# Editing a nanobody against a DUF2442 domain-containing protein

Target sequence, from a DUF2442 domain-containing protein of Mycobacteriaceae: MDLTGVRWEAVAEVSLRTTARGPVEEDVFFVFTYDDGTRIAIGLGDSDQLLPRLQALPGFDNEAFIRAMATSEEGSSVLWRR

Starting nanobody: QVQLQESGGGLVQAGGSLRLSCAASGYTFRIIFTAWYRQAPGKEREFVAAIFKNGLLAYADSVKGRFTISRDNAKNTVYLQMNSLKPEDTAVYYCAALAIPGRRYDDYWGQGTQVTVSS

Computed backbone of the complex, before any changes:
Amino acid sequence: MDLTGVRWEAVAEVSLRTTARGPVEEDVFFVFTYDDGTRIAIGLGDSDQLLPRLQALPGFDNEAFIRAMATSEEGSSVLWRR
Amino acid sequence: QVQLQESGGGLVQAGGSLRLSCAASGYTFRIIFTAWYRQAPGKEREFVAAIFKNGLLAYADSVKGRFTISRDNAKNTVYLQMNSLKPEDTAVYYCAALAIPGRRYDDYWGQGTQVTVSS
């Protein structure tokens, strides 16, 4: 069940982007980079199915996700590469 | 709103075992993972272990094979079973929870429980 519009077979990399956008806006995004170099971003809060689906990818880096969520700084962390 | 309370710390000899508890109350349905961190005197707080809502587990390399994280959903409690304890495991242990929807700044933390491992 793909509720996000992600073309999973074409994804080359997933990263986590953290921002300091303030309390009412999403400040954590999954960034999907496709094989052709195009990118889409989906907020952590936009789908409660997205994280479990990502965790099913072989080699998805749960520790990197946990570490990124423990900081208040802006940044980007690679969570998965095909 | 989530409140966390750790318990189970204490003094134990090297090679011994302890089981820590992190009891959660409030809107616990919103928690996406619960994690244990520890902080030794003069050192930065470090990740120990985590359990995700879907049951996935993560461990720091330093504790793999010795520590086990688990959860009892009926009690809203996460446990850290610590076996083969070493003096290097001496620290204050904190549980923390990340809840959705939101921001990484909406972490919930307990007050910590002291673990002391004597040589």
């Amino acid at each position: 069940m793909d509720l996000t519009g992600v073309r999973w077979e074409a994804v080359a990399e997933v990263s986590l982007r953290t921002t300091a956008r303030g309390p009412v806006e999403e400040d954590v995004f999954f960034v999907f980079t496709y094989d052709d170099g195009t990118r889409i971003a989906i907020g952590l809060g936009d789908s409660d199915q997205l994280l479990p689906r990502l965790q099913a990818l072989p080699g998805f880096d749960n520790e990197a996700f946990i570490r990124a969520m423990a900081t208040s700084e802006e940044g980007s962390s690679v969570l998965w590469r095909r | 709103q989530v409140q966390l309370q750790e318990s189970g710390g204490g003094l134990v000899q090297a090679g011994g075992s302890l089981r820590l508890s992190c009891a959660a109350s409030g809107y616990t349905f919103r928690i996406i993972f619960t994690a244990w961190y520890r902080q030794a005197p003069g050192k930065e707080r470090e990740f120990v272990a985590a359990i995700f809502k879907n049951g996935l587990l993560a461990y720091a390399d330093s504790v793999k094979g010795r520590f086990t994280i688990s959860r009892d959903n009926a009690k809203n409690t996460v446990y850290l079973q610590m076996n083969s304890l070493k003096p290097e495991d001496t620290a204050v242990y904190y549980c923390a929870a990340l809840a959705i929807p939101g921001r990484r700044y909406d972490d919930y933390w307990g007050q910590g429980t002291q673990v002391t491992v004597s040589s």

The site combines a largely nonpolar helical surface (target Leu51, Phe65, Ile66 and Met69) with an acidic loop around target Asp27. Binder CDR1 and CDR2 face the helices, while CDR3 reaches toward the loop. Numbering is sequential along each chain, without an antibody scheme.

All structures and binding effects here are computed, not measured. Each mutant is built on and compared with the working design, the best so far.

## 1. F52D + N54R + Y59F

Problem: In CDR2, binder Phe52 rests against target Leu51, Gln55, Asn62, Phe65 and Ile66. Binder Asn54 hydrogen-bonds to target Gln55, and binder Tyr59 grazes target Glu63. What happens when all three change?

Solution: Predicted binding is greatly reduced, and the edits are dropped. No reliable pose emerges. Burying a charge at position 52 is a plausible cause, though no edit is isolated here.

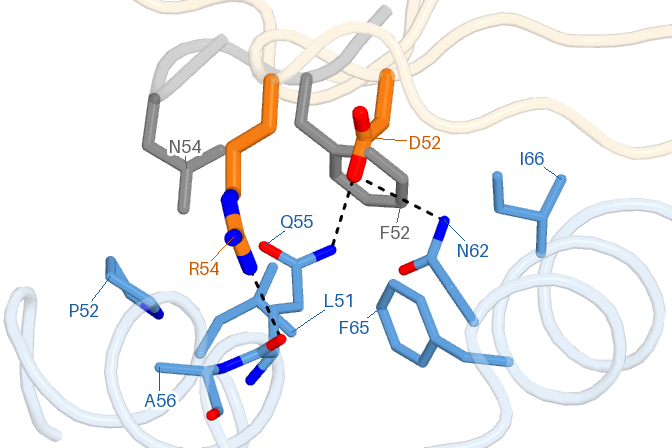
F52D and N54R near target Leu51, Gln55 and Phe65, with old side chains gray, new ones orange and target residues blue. Only one of the repeated predictions is pictured each time, with dashes for its possible hydrogen bonds; a bond that most other predictions lack is treated as absent in the text.

## 2. A58D

Problem: Binder Ala58, in CDR2, just reaches target Ile66. How does aspartate fare there?

Solution: The mutant underperforms in silico, so alanine stays. Asp58 lies near target Glu63, suggesting charge repulsion, and binder Tyr105 loses its contacts with target Ser72.

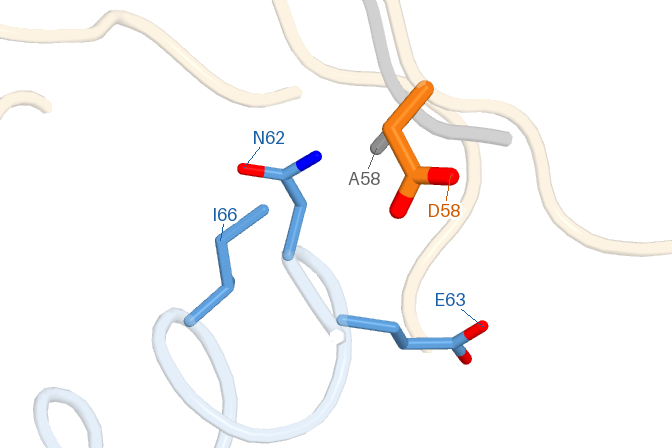
A58D beside target Asn62, Glu63 and Ile66.

## 3. Y105D

Problem: Binder Tyr105, in CDR3, leans on target Ser72 and hydrogen-bonds to its backbone. What does an acid do here?

Solution: Predicted binding is essentially unchanged, and the edit is not kept. Asp105 touches target Pro23 but approaches the like-charged Asp27. New contacts between binder Tyr37 and target Ile66 may offset that cost.

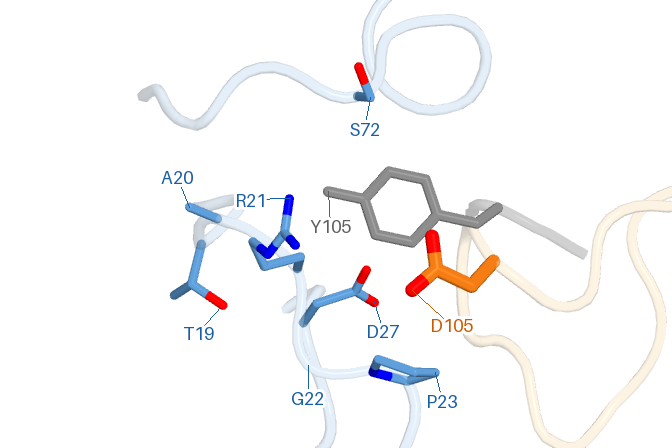
Y105D with target Pro23, Asp27 and Ser72.

## 4. I32L + F52E + R103I

Problem: Binder Ile32 (CDR1) brushes target Leu51, binder Phe52 covers the helical surface, and binder Arg103 (CDR3) lies against target Asp27. What follows from replacing them together?

Solution: By the model, this mutant is far less likely to bind, and it is discarded. It cannot be placed with confidence. An acid at position 52 is again suspect, although the other edits may contribute.

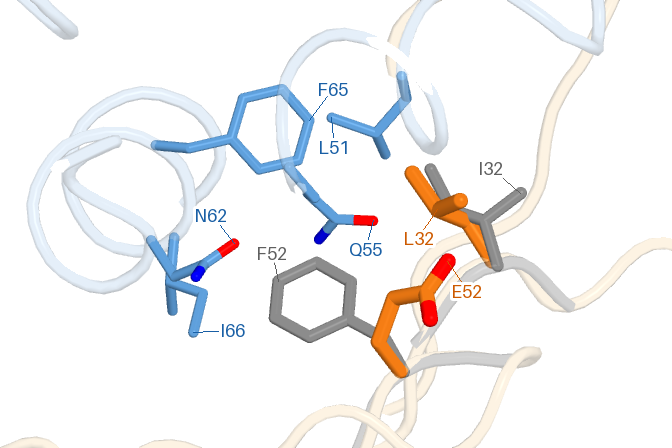
F52E and I32L laid onto the earlier design's pose, near target Leu51, Phe65 and Ile66.

## 5. I32V

Problem: Binder Ile32 makes only glancing contact with target Leu51. Does removing a carbon matter?

Solution: Predicted binding holds about level, and isoleucine stays. Val32 still skims Leu51, so the extra carbon probably adds little.

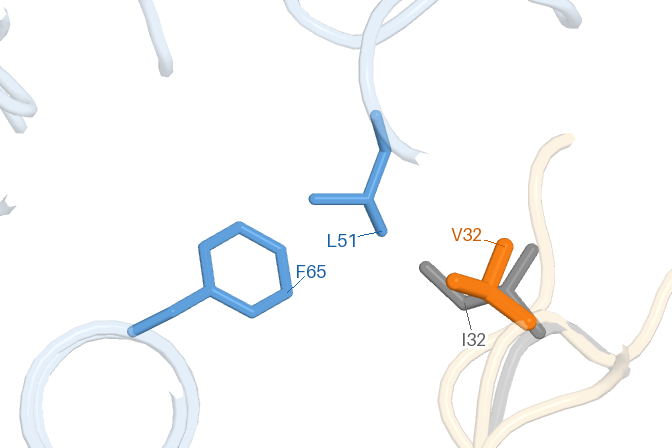
I32V near target Leu51 and Phe65.

## 6. F52Q

Problem: The ring of binder Phe52 meets both nonpolar target residues and the polar Gln55 and Asn62. How does uncharged glutamine compare?

Solution: The edit is predicted to destabilize the complex severely and is rejected. No dependable pose remains. Since glutamine is neutral, losing the hydrophobic ring appears costly even without an added charge.

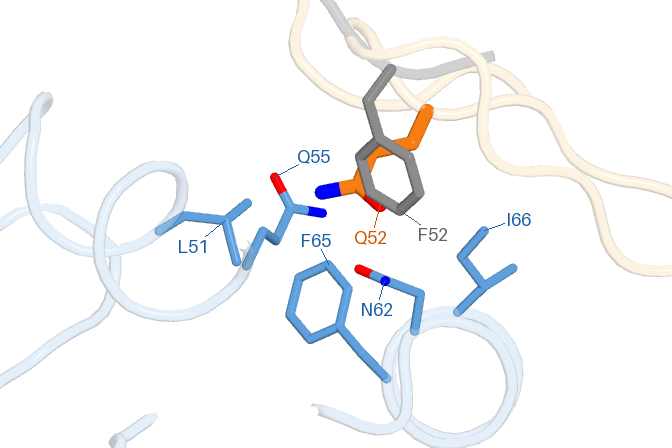
F52Q among target Leu51, Gln55, Asn62, Phe65 and Ile66.

## 7. Y105R

Problem: Binder Tyr105 still contacts target Ser72. What happens with a long, positive side chain instead?

Solution: The mutant far outperforms the working design in silico and replaces it. The pose shifts, and Arg105 lies against target Thr18, Asp27, Val28 and Met69. It forms a salt bridge with Asp27, also bonds to it through its own backbone, and hydrogen-bonds to the backbone of target Ala68, Met69 and Thr71. Binder Arg104 moves from target Thr18, Thr19 and Met69 to Gly22, Pro23 and Glu25.

Arginine probably suits position 105 because it complements the acid while donating hydrogen bonds to carbonyls at the helix end, a combination neither tyrosine nor aspartate offers.

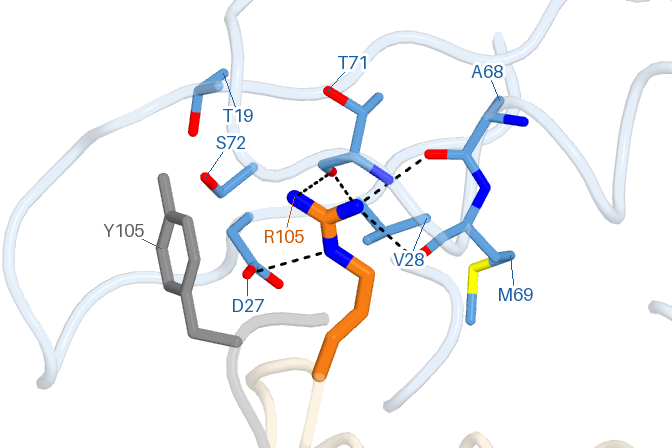
Y105R, with the old binder laid onto the new pose, near target Asp27, Ala68, Met69 and Thr71.

## 8. F33L

Problem: Binder Phe33, in CDR1, sits against target Phe65, Ile66 and Met69. How does leucine compare?

Solution: Predicted binding is reduced, so phenylalanine stays. Leu33 reaches only Phe65, suggesting it is too small to span the patch.

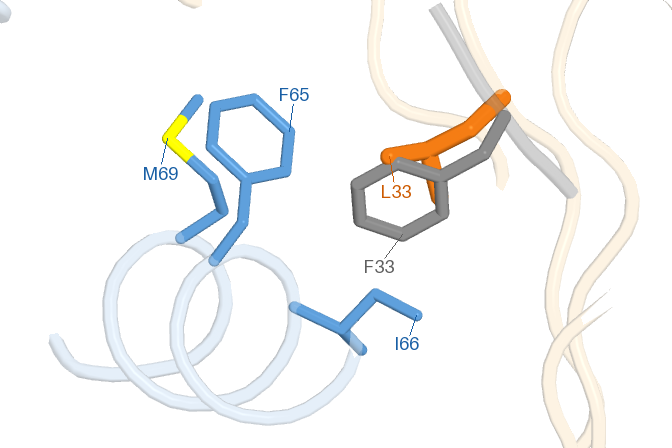
F33L against target Phe65, Ile66 and Met69.

## 9. N54D

Problem: Binder Asn54 now only grazes target Pro52 and Gln55. What comes of turning its amide into an acid?

Solution: The edit is predicted to diminish binding sharply and is dropped. Asp54 still lightly touches Gln55, and the contacts do not explain so large an effect.

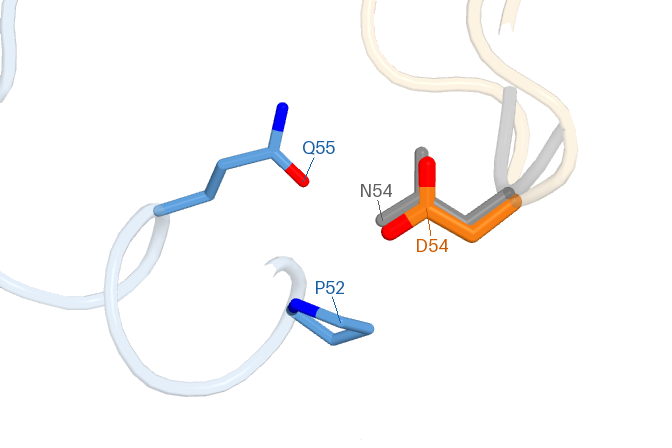
N54D beside target Pro52 and Gln55.

## 10. R30Y

Problem: Binder Arg30, in CDR1, forms a salt bridge with target Asp48. What does tyrosine do in its place?

Solution: The mutant is about as likely to bind, by the model, and is not adopted. Tyr30 finds no lasting contact, which suggests the bridge contributes little, although CDR3 contacts also rearrange.

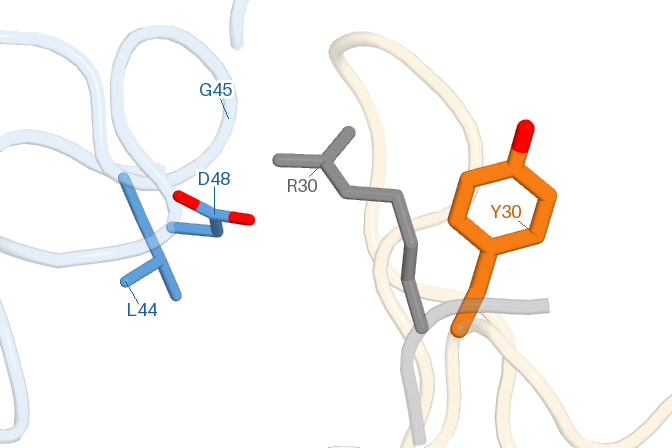
R30Y near target Leu44, Gly45 and Asp48.

## 11. R30S

Problem: What if binder Arg30, paired with target Asp48, becomes a small serine?

Solution: Predicted binding is again much the same, and arginine remains. Ser30 has no steady partner either, supporting the inference that this salt bridge is dispensable.

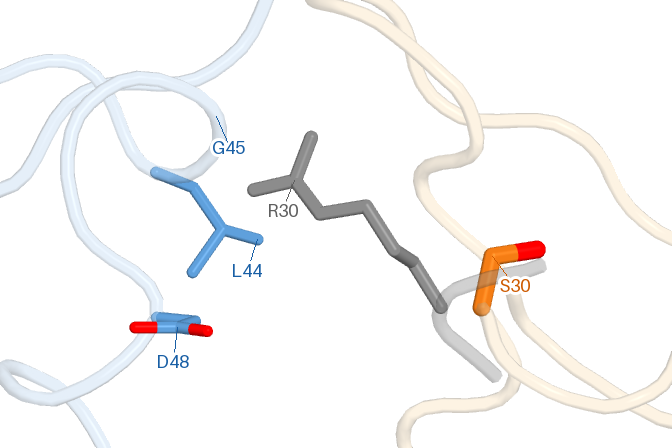
R30S near target Leu44, Gly45 and Asp48.

## 12. R104F

Problem: Binder Arg104 runs along the target loop, hydrogen-bonding to the backbone of Arg21, Gly22, Pro23 and Glu25 and forming a salt bridge with Asp27. How does phenylalanine fare?

Solution: The mutant underperforms in silico and is set aside. Phe104 touches target Pro23 and Glu25, but its ring cannot replace the polar bonds, which likely explains the loss. Binder Arg105 also gives up hydrogen bonds to target Asp27 and Ala68.

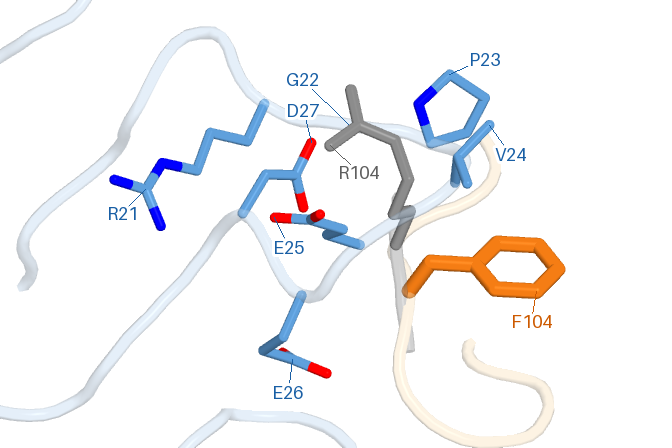
R104F along target Arg21 through Asp27.

## 13. D107L

Problem: Binder Asp107, in CDR3, has no consistent target contact. Does leucine change anything?

Solution: The edit is predicted to boost binding and joins the working design. Leu107 settles against target Ala70, plausibly burying nonpolar surface that aspartate left uncovered. Binder Tyr37 gains a hydrogen bond to the backbone of target Ile66, while binder Arg105 loses some packing.

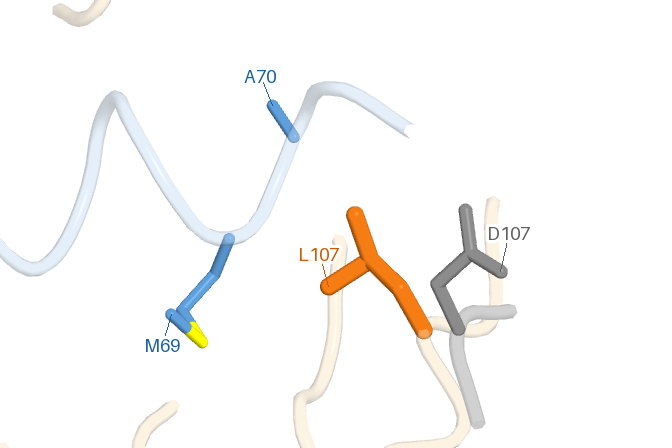
D107L beside target Met69 and Ala70.

## 14. A58V + L98M + I100L

Problem: Binder Ala58 skims target Asn62 and Ile66. In CDR3, Leu98 contacts target Phe65 and Met69, and Ile100 meets target Leu44 and Gly45. What do these nonpolar swaps do together?

Solution: They are predicted to stabilize the complex, and all are carried forward. Val58 fits against target Asn62 and Ile66, while Met98 retains target Met69 and Leu100 retains target Leu44. Binder Ile32 now reaches target Phe65, and binder Arg103 pairs with target Asp46. A closer fit may be responsible, but no single edit can be credited.

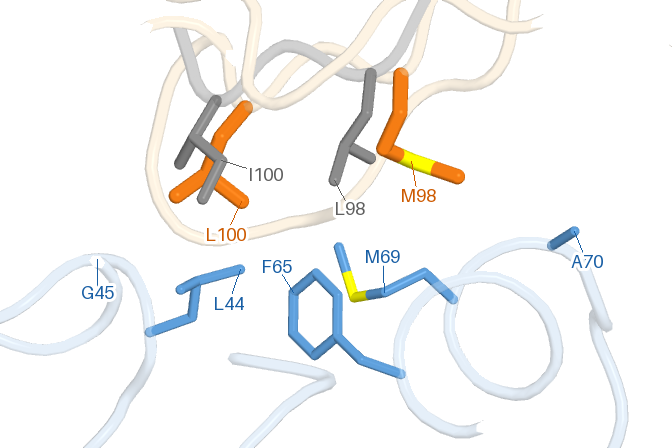
I100L and L98M with target Leu44, Gly45, Phe65 and Met69.

## 15. F52A

Problem: Binder Phe52 now nestles against target Leu51, Phe65 and Ile66. What happens with alanine, also nonpolar but small?

Solution: Predicted binding is greatly reduced, and phenylalanine is retained. Ala52 holds no stable contact, so this position seems to need bulk as well as nonpolar character.

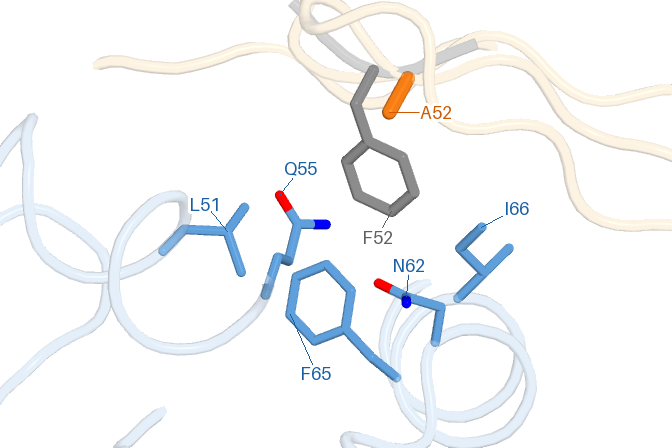
F52A facing target Leu51, Phe65 and Ile66.

## 16. F33G

Problem: Binder Phe33 spans target Phe65, Ile66 and Met69. What follows from removing its side chain?

Solution: The mutant is less likely to bind, by the model, and is not kept. Gly33 makes no persistent contact, pointing to lost hydrophobic packing.

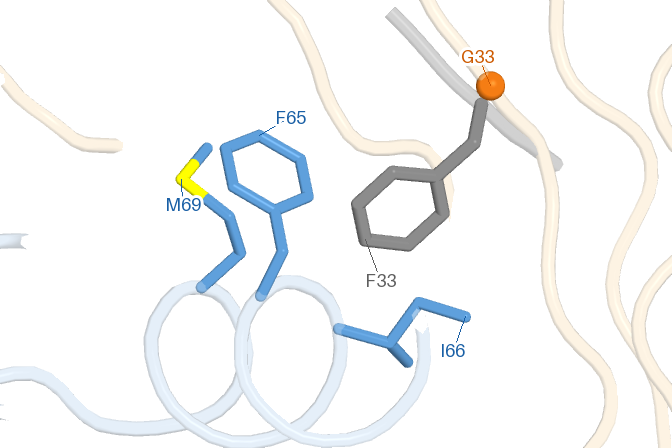
F33G opposite target Phe65, Ile66 and Met69.

## 17. F33L

Problem: Binder Phe33 touches target Phe65, Ile66 and Met69 as before, but CDR2 and CDR3 have changed since mutant 8. How does leucine fare in this setting?

Solution: The edit is predicted to diminish binding, so the working design stands. Leu33 again contacts only Phe65, and binder Arg30 and Arg103 lose salt bridges. The ring's breadth appears to matter in both settings.

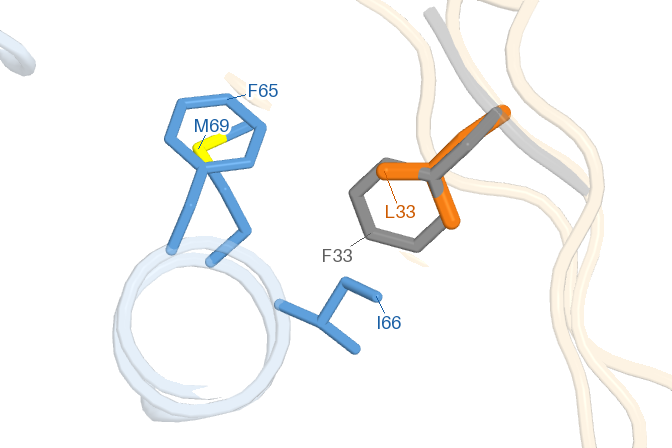
F33L with target Phe65, Ile66 and Met69.

## The resulting design

The best design overall is mutant 14, which carries A58V + L98M + I100L + Y105R + D107L. It far outperforms the starting nanobody in silico, and its interface is predicted with confidence.

Final sequence: QVQLQESGGGLVQAGGSLRLSCAASGYTFRIIFTAWYRQAPGKEREFVAAIFKNGLLVYADSVKGRFTISRDNAKNTVYLQMNSLKPEDTAVYYCAAMALPGRRRDLYWGQGTQVTVSS

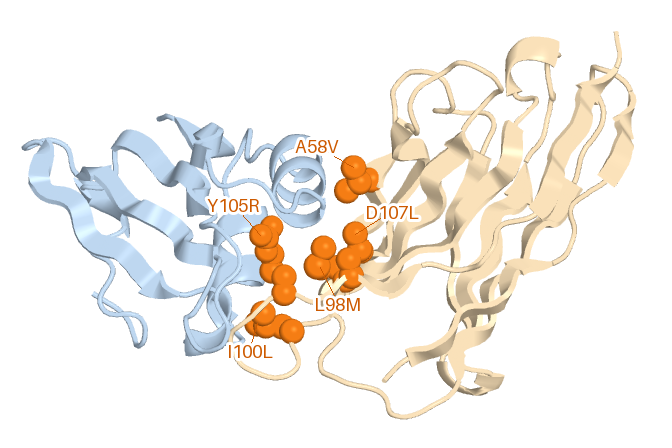
The whole final complex, with the target pale blue, the binder pale orange and side chains that differ from the start as orange spheres.

## What this target wants from a binder

On the helical surface, the predictions favor aromatic rings at binder positions 52 and 33, which together cover target Leu51, Phe65, Ile66 and Met69. At the acidic loop, they favor arginine at binder positions 104 and 105, the first bonding to the loop backbone and the second linking target Asp27 to the helix end. They also reward nonpolar packing from binder Leu107 and from Val58, Met98 and Leu100 as a group.

Binder position 30 tolerates tyrosine or serine, and position 32 tolerates valine. The predictions argue against small or polar residues at binder position 52, smaller side chains at 33, phenylalanine at 104, and aspartate at 54 or 58.